The surface that this nanobody covers on its target, small ribosomal subunit protein bS16 from Sorangium cellulosum, is mostly greasy, with charged side chains at its margins and a flexible tail alongside. Every structure and every effect on binding described here was computed, not measured.

Target sequence: MAVHIRLARAGTKKTPFYRIVVADQRSPRGGRFIERLGTYDPRRTEIRLDVPRVRHWISNGAQPTHTVALLLKHPGLAQAAAPADAAK

Starting nanobody: QVQLVESGGGLVQAGGSLRLSCAASGRTDNIGTMGWFRQAPGKERESVAAILSIGGYTHYADSVKGRFTISRDNSKNTVYLQMNSLKPEDTAVYYCAAREYPLRLSPSYVDYWGQGTQVTVSS

Predicted complex (target, then binder):
């Protein structure tokens, strides 16, 4: 039985919002899932992940879908500006 | 909550190599990205390289591509910056940096900074 890490549509048709879940590959989209792993908010370009749980599932053979794999590639730091706020 | 400690800095002749280490301790479970910044005298701190905690993807500043390599050990709490073919303009204080989830994909801030380690490249 193969499990995937995939997006599950939530929110409204005008404000899409996604849950990141692990589910059996045979489960219909929007159907049952095994565990909620995080969220993706495309309007804010924001990703929330339970990192230990994501690592757990991947190490046990869960396969991210192509869309989730692309989200996991996006860096946070490479585009951060260094602040000039080094306190005295 | 998260402490970052750099090591491996020092004085090296141009063309030489150094390897920087950054060990993360504390509540490291939500770290999404680790990386390195540097600040040369009289300049603003700039991004050098970054590595993501899931997938191991890396990014580099154009000025260091092909010379520097960022990597992570199997514990995932230590990252390294291998610096080869060093030039005098690489002279700077190098800071380890980390971001936790949630990540905005267009972020402007770092959640945790290390104390910095000096790298000096003599001609």
């Amino acid at each position: 039985m193969a499990v995937h890490i995939r997006l599950a549509r939530a929110g409204t048709k005008k404000t899409p919002f996604y849950r990141i879940v692990v589910a059996d590959q045979r489960s219909p989209r929007g159907g049952r899932f095994i565990e909620r792993l995080g969220t993706y908010d495309p309007r804010r370009t924001e990703i929330r992940l339970d990192v230990p749980r994501v690592r757990h599932w991947i190490s046990n053979g869960a396969q991210p879908t192509h869309t989730v794999a692309l989200l996991l590639k996006h860096p946070g730091l490479a585009q951060a500006a260094a602040p000039a706020d080094a306190a005295k | 909550q998260v402490q970052l400690v750099e090591s491996g800095g020092g004085l090296v002749q141009a063309g030489g190599s150094l390897r920087l280490s950054c060990a993360a301790s504390g509540r490291t479970d939500n770290i999404g990205t680790m990386g390195w910044f540097r600040q040369a005298p009289g300049k603003e701190r700039e991004s050098v390289a970054a590595i993501l905690s899931i997938g191991g993807y890396t990014h580099y500043a154009d000025s260091v591509k092909g010379r520097f390599t960022i990597s992570r050990d199997n514990s995932k709490n230590t990252v390294y910056l291998q610096m080869n073919s060093l030039k005098p303009e690489d002279t700077a204080v190098y800071y380890c940096a980390a971001r936790e989830y949630p990540l905005r994909l267009s972020p402007s801030y770092v959640d945790y900074w290390g104390q910095g380690t000096q790298v000096t490249v003599s001609s």

Residues are numbered sequentially along each chain, not by an antibody scheme. In the starting model, the binder's third loop (CDR3) lay along the target strand from Thr45 to Leu49, pairing backbone to backbone through Leu103 and Leu105. Its second loop (CDR2) placed Ile54 among the target's Val51, Val54, Arg55 and Leu72, with Tyr57 on Leu72 and Lys73. The binder's framework residue Phe37 met the target's alanine-rich tail.

### Variant 1: N30A, L52Y, R104G

These mutations fell in all three loops. Asn30 lightly touched the target's Leu49, Leu52 grazed Leu72, and Arg104 ran close to Arg44, Thr45 and Glu46. Binding with the three together was predicted to worsen. The model gave no reliable pose, so new contacts could not be read. Losing Arg104's positive charge near Glu46 may have contributed, but the mutations were not separated. The working design stayed as it was.

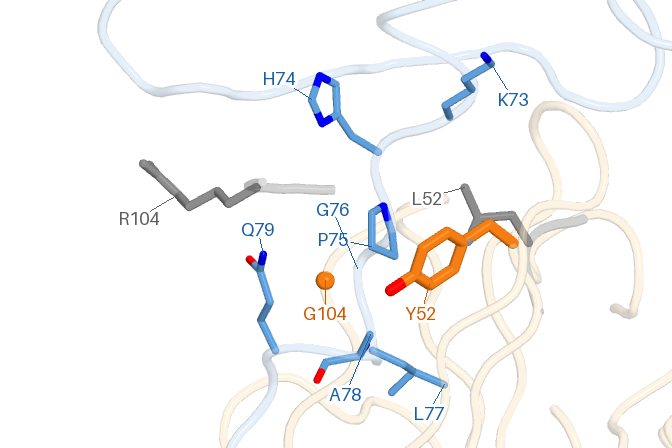
The L52Y and R104G mutations near target residues Lys73 to Gln79, with old side chains gray, new ones orange and target residues blue. These views use one predicted model apiece and draw its polar contacts as dashes; the discussion ignores those that don't recur across predictions.

### Variant 2: G56S

Gly56, in CDR2, had no steady contact with the target. The G56S variant's predicted affinity probably sank below that of the working design. The complex was not modeled with confidence, and with no contact at this position beforehand, the interface offered no explanation. Glycine was kept.

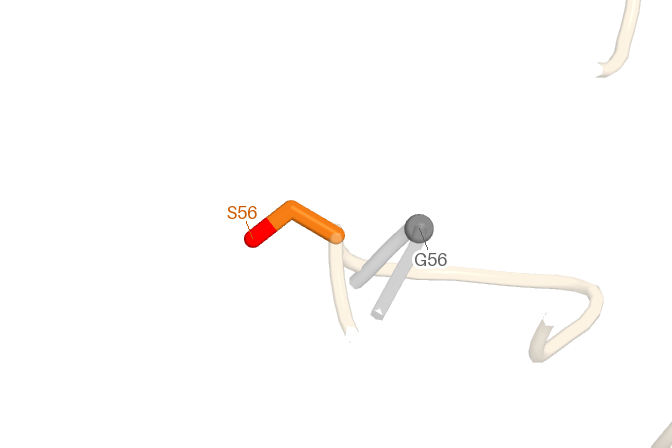
The G56S mutation in CDR2, with no target residue close enough to be drawn.

### Variant 3: Y101H

Tyr101, in CDR3, packed against the target's Ile47, Arg48, Leu49 and Val51. The model was of Y101H, and the mutation appeared to impair predicted binding. No dependable pose emerged to show where His101 went. Histidine's smaller, more polar ring probably suited this largely greasy patch less well. Tyr101 remained.

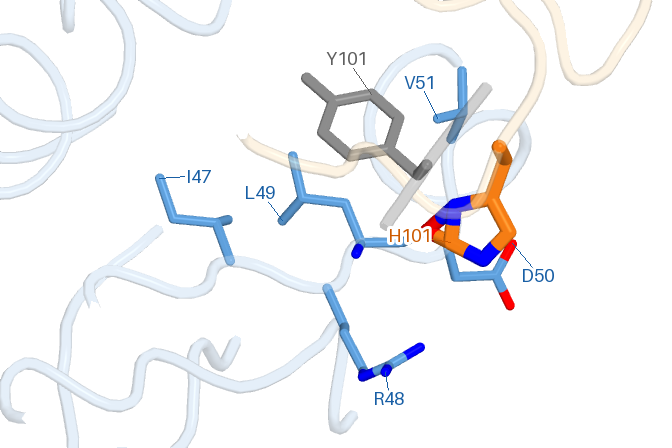
The Y101H mutation beside target residues Ile47, Arg48, Leu49, Asp50 and Val51.

### Variant 4: Y57R, Y101F, S106L

Tyr57 rested on the target's Leu72 and Lys73, Tyr101 on Ile47 through Val51 (apart from Asp50), and Ser106 lightly on Thr45. Binding with this trio was predicted to worsen, again without a pose that could be trusted. Arg57 would have put a positive charge near Lys73, a plausible cost, though the other two mutations could also have mattered. None was carried forward.

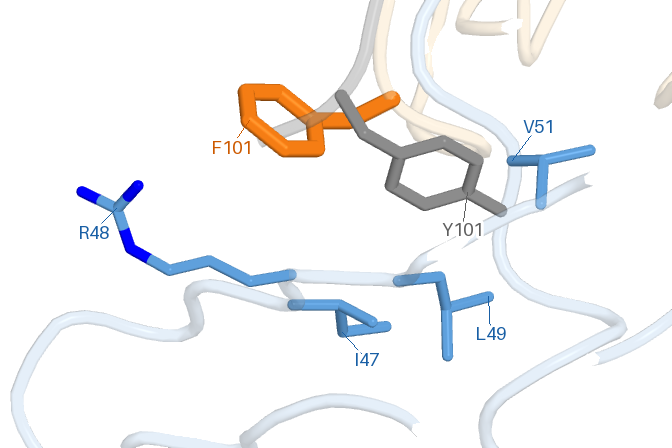
The Y101F mutation beside target residues Ile47, Arg48, Leu49 and Val51.

### Variant 5: D111K

Asp111, late in CDR3, made no steady contact with the target. The D111K variant's predicted affinity probably fell below that of the working design. The pose was uncertain, and the contacts did not explain why reversing this charge should matter. Asp111 was retained.

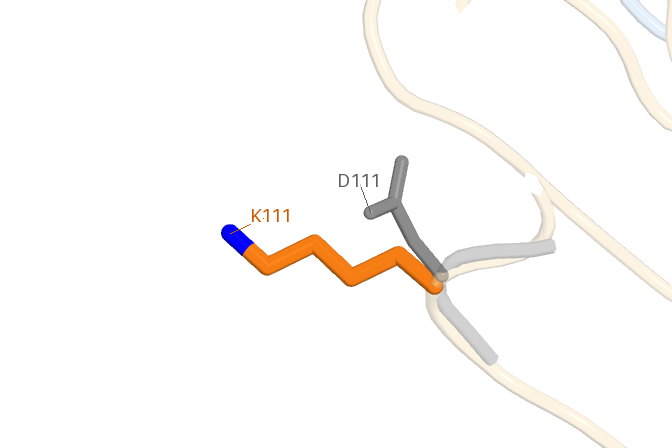
The D111K mutation late in CDR3, with no target residue close enough to be drawn.

### Variant 6: T33A, R99K, Y101F

Thr33, in CDR1, brushed the target's Leu77; Arg99, in CDR3, came near Gly76 and Leu77; Tyr101 packed on Ile47, Arg48, Leu49 and Val51. The model combined all three mutations, and they appeared to enhance predicted binding. The side chain of Lys99 now hydrogen-bonded to the backbone of Leu77 and Gln79. Phe101 kept Arg48, Leu49 and Val51 but not Ile47, while Ala33 still only brushed Leu77. Elsewhere, the binder's Ser53 gained Val51 and Tyr109 gained Ala81, while Asp29 lost Pro52. The new hydrogen bonds may have helped, but no single mutation can take the credit. All three entered the working design.

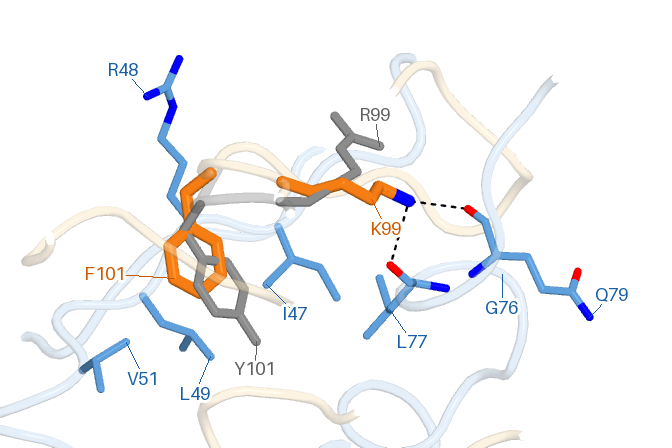
The R99K and Y101F mutations beside target residues Ile47 to Val51 and Gly76, Leu77 and Gln79.

### Variant 7: F101L

Phe101 now packed on the target's Arg48, Leu49 and Val51. Binding with F101L was predicted to worsen greatly, and no clear pose was found for Leu101. Leucine is also greasy, so the missing aromatic ring was probably what counted. Phe101 stayed.

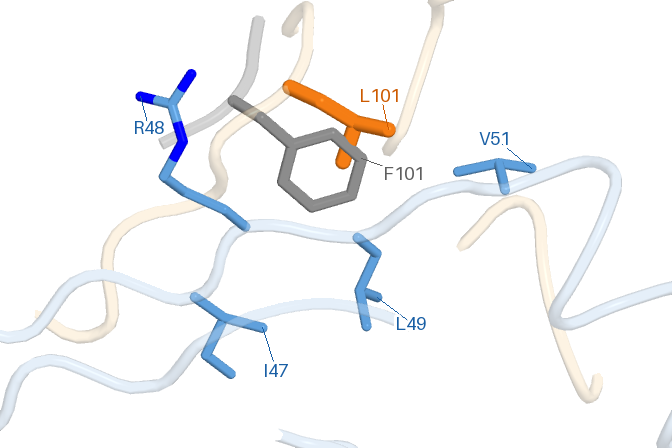
The F101L mutation beside target residues Ile47, Arg48, Leu49 and Val51.

### Variant 8: S106K

Ser106, in CDR3, made only slight contact with the target's Gly76. The S106K variant's predicted affinity probably rose above that of the working design. Lys106 itself touched Thr45 and Gly76 only lightly, but the binder's Arg104 now packed on Glu46, while Ile54 lost Leu72. The pairing of opposite charges between Arg104 and Glu46 may account for the gain. Lys106 was carried forward.

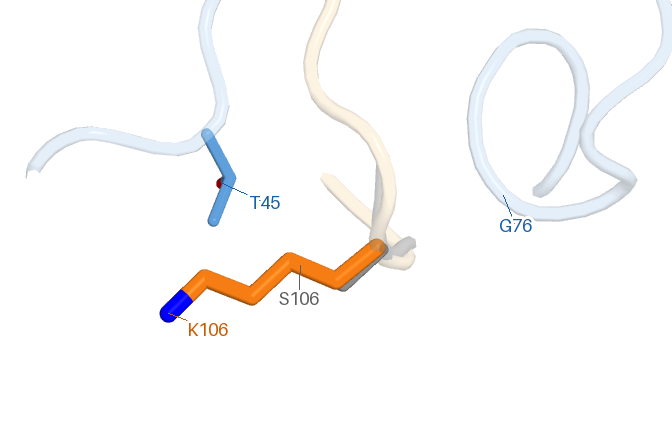
The S106K mutation beside target residues Thr45 and Gly76.

### Variant 9: Y57K, P102F, Y109A

Tyr57 packed on the target's Leu72 and Lys73, Pro102 on Glu46 and Arg48, and Tyr109 on Lys88. The model took these mutations together, and they appeared to impair predicted binding severely. The new side chains could not be placed with confidence. Lys57 would have faced the like charge of Lys73, one possible cause among three changes. The working design was unchanged.

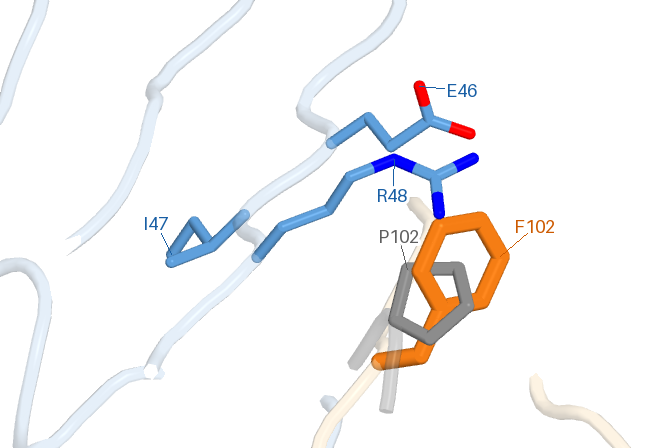
The P102F mutation beside target residues Glu46, Ile47 and Arg48.

### Variant 10: P107Y

Pro107, in CDR3, packed on the target's Gln79 and Ala81. Binding with P107Y was predicted to worsen greatly. Tyr107 kept Gln79 but lost Ala81; the binder's His59 gained Gln79, and Leu105 lost Ile47. Tyrosine is much larger than proline and may have disturbed its neighbors in the loop. Pro107 was kept.

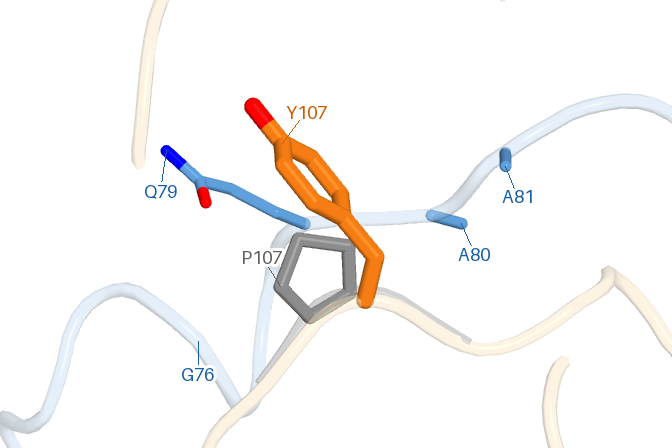
The P107Y mutation beside target residues Gly76, Gln79, Ala80 and Ala81.

### Variant 11: L52F

Leu52, in CDR2, packed on the target's Leu72 and Leu77. The L52F variant's predicted affinity probably dropped below that of the working design. Yet Phe52 packed on the same two leucines, so the contacts did not explain the loss; the ring's extra bulk is one possibility. Leu52 stayed.

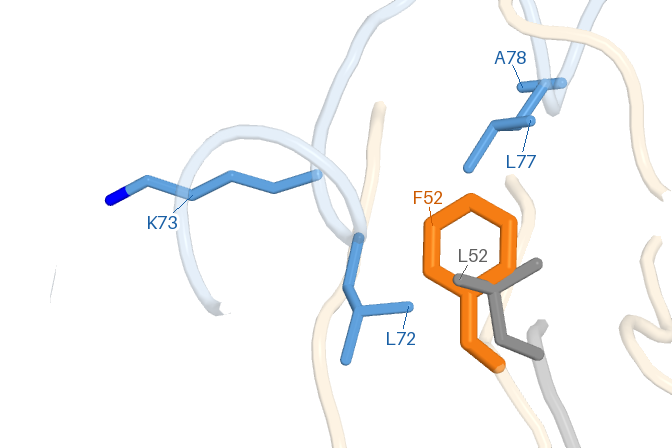
The L52F mutation beside target residues Leu72, Lys73, Leu77 and Ala78.

### Variant 12: Y109D

Tyr109, near the end of CDR3, packed on Lys88 in the target's tail. The model was of Y109D, and the mutation appeared to leave predicted binding about level. Asp109 merely skimmed Ala81. The binder's Pro107 gained Ala80, while His59 lost Ala78 and Arg104 lost Glu46. Tyrosine's contact with the tail probably contributed little here. Without a gain, Asp109 was not carried forward.

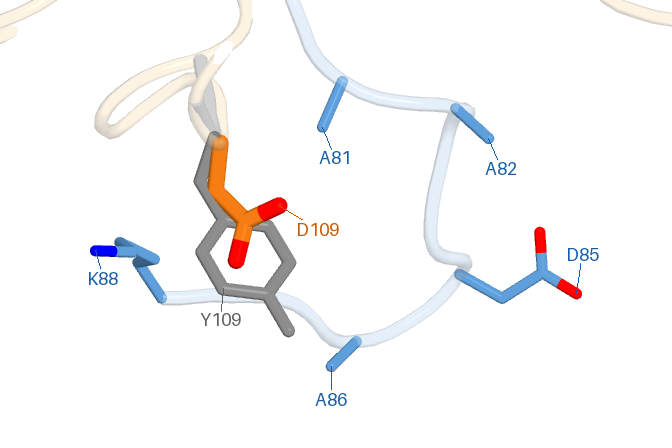
The Y109D mutation beside target residues Ala81, Ala82, Asp85, Ala86 and Lys88.

### Variant 13: G56S

This mutation returned on a changed background, now with Ala33, Lys99, Phe101 and Lys106. Gly56 still had no steady contact with the target. Binding with G56S was predicted to improve greatly. Ser56 made no steady contact either, but the binder's Ile54 packed on Leu72 again. Serine is less flexible than glycine and may have steadied the loop, though this does not explain the earlier opposite result. Ser56 joined the working design.

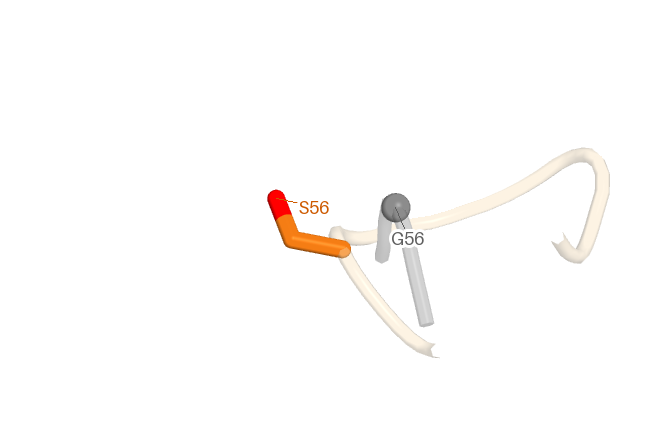
The G56S mutation in CDR2 on the later background, with no target residue close enough to be drawn.

### Variant 14: I54Q

Ile54, in CDR2, packed on the target's Leu49, Val51, Val54 and Leu72. The I54Q variant's predicted affinity probably sank far below that of the working design. Gln54 kept only Val54. The binder's Asn74 lost its hydrogen bond to Arg55 and its packing there, while Tyr109 gained Asp85 and Lys88. A polar side chain was probably a poor match for this greasy pocket. Ile54 remained.

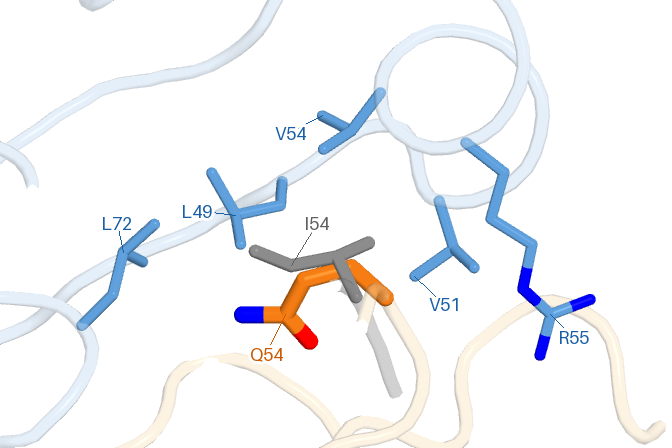
The I54Q mutation beside target residues Leu49, Val51, Val54, Arg55 and Leu72.

### Variant 15: Y57A, L105T, P107V

Tyr57 packed on the target's Leu72 and Lys73, and Pro107 on Gln79. Leu105 packed on Tyr40, Thr45, His74 and Leu77, and its backbone bonded to Thr45 and His74. The model combined the three mutations, and they appeared to impair predicted binding severely. Ala57 kept only Lys73, Val107 had no steady contact, and Thr105 lost Tyr40, Leu77 and the bond to His74. The binder's Ser108 also lost its backbone pairing with Gln79, while Ile54 gained Arg55. Reduced greasy contact probably hurt, but the shares cannot be divided. All three were dropped.

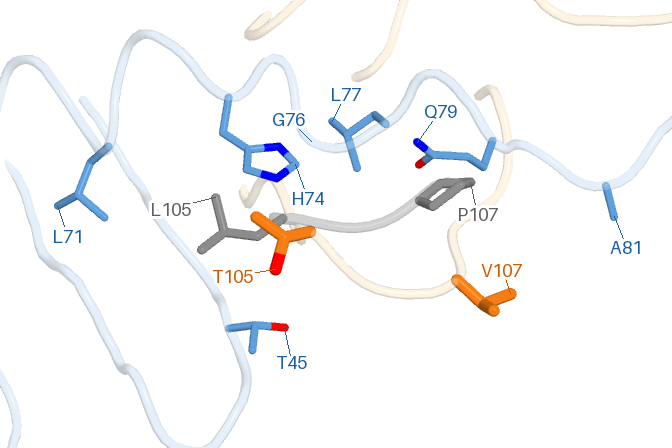
The L105T and P107V mutations beside target residues Thr45, Leu71, His74, Gly76, Leu77, Gln79 and Ala81.

### Variant 16: Y57R, L103Y, Y109H

Tyr57 packed on the target's Leu72 and Lys73, and Tyr109 on Ala81 and Ala84. Leu103 packed on Leu77 and paired its backbone with Ile47. Binding with this set was predicted to worsen greatly, and the model settled on no firm pose. Arg57 near Lys73 may again have been unfavorable, but the three effects were not separated. The working design stood.

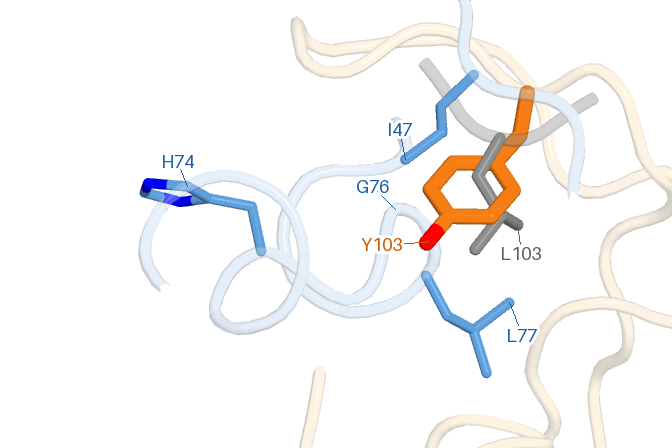
The L103Y mutation beside target residues Ile47, His74, Gly76 and Leu77.

### Variant 17: P102Y

Pro102, in CDR3, packed on the target's Glu46 and Arg48. The P102Y variant's predicted affinity probably fell far below that of the working design. No sound pose showed Tyr102's contacts. Tyrosine's greater size may not have suited the place held by compact proline. Pro102 was kept.

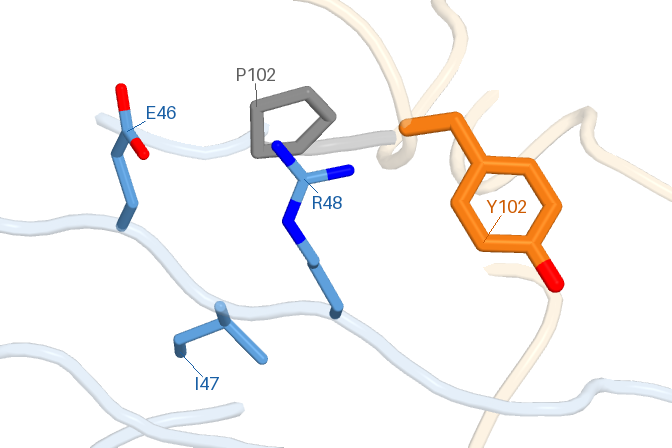
The P102Y mutation beside target residues Glu46, Ile47 and Arg48.

### The final design and what this target wants

The best design overall was the variant that added G56S to T33A, R99K, Y101F and S106K. Its predicted affinity was far above that of the starting nanobody.

Final nanobody: QVQLVESGGGLVQAGGSLRLSCAASGRTDNIGAMGWFRQAPGKERESVAAILSIGSYTHYADSVKGRFTISRDNSKNTVYLQMNSLKPEDTAVYYCAAKEFPLRLKPSYVDYWGQGTQVTVSS

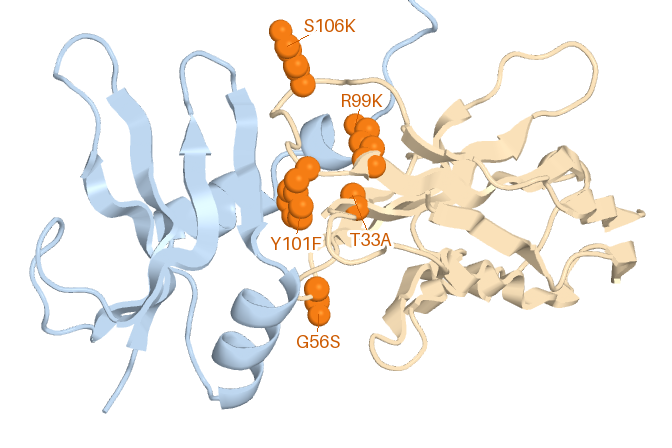
The whole final complex, with the target pale blue, the binder pale orange and the side chains that differ from the start shown as orange spheres.

The predictions favor a greasy, well-fitted core. Position 54 wants a nonpolar side chain such as isoleucine among Leu49, Val51, Val54 and Leu72; glutamine lost heavily. Position 101 wants an aromatic ring, and phenylalanine served well; leucine and histidine each lost alone. Leucine is favored at 52, where phenylalanine lost despite similar contacts. Leucines at 103 and 105 combine packing with backbone pairing, though their replacements were tested only in company.

Compact prolines are favored at 102 and 107, where tyrosine lost heavily each time. Tyrosine at 57 is the safer choice beside Leu72 and Lys73: arginine, lysine and alanine all appeared in losing sets, though never alone.

Around this core, polar and charged groups should match their partners: Lys99 with the backbone of Leu77 and Gln79, Arg104 with Glu46, and Asn74 with Arg55. Lysine at 106 helped despite light contact. Position 109 tolerated aspartate, while serine at 56 depended on its background. Best avoided are polar groups in the greasy pocket, bulky replacements for the prolines, and added positive charge near Lys73.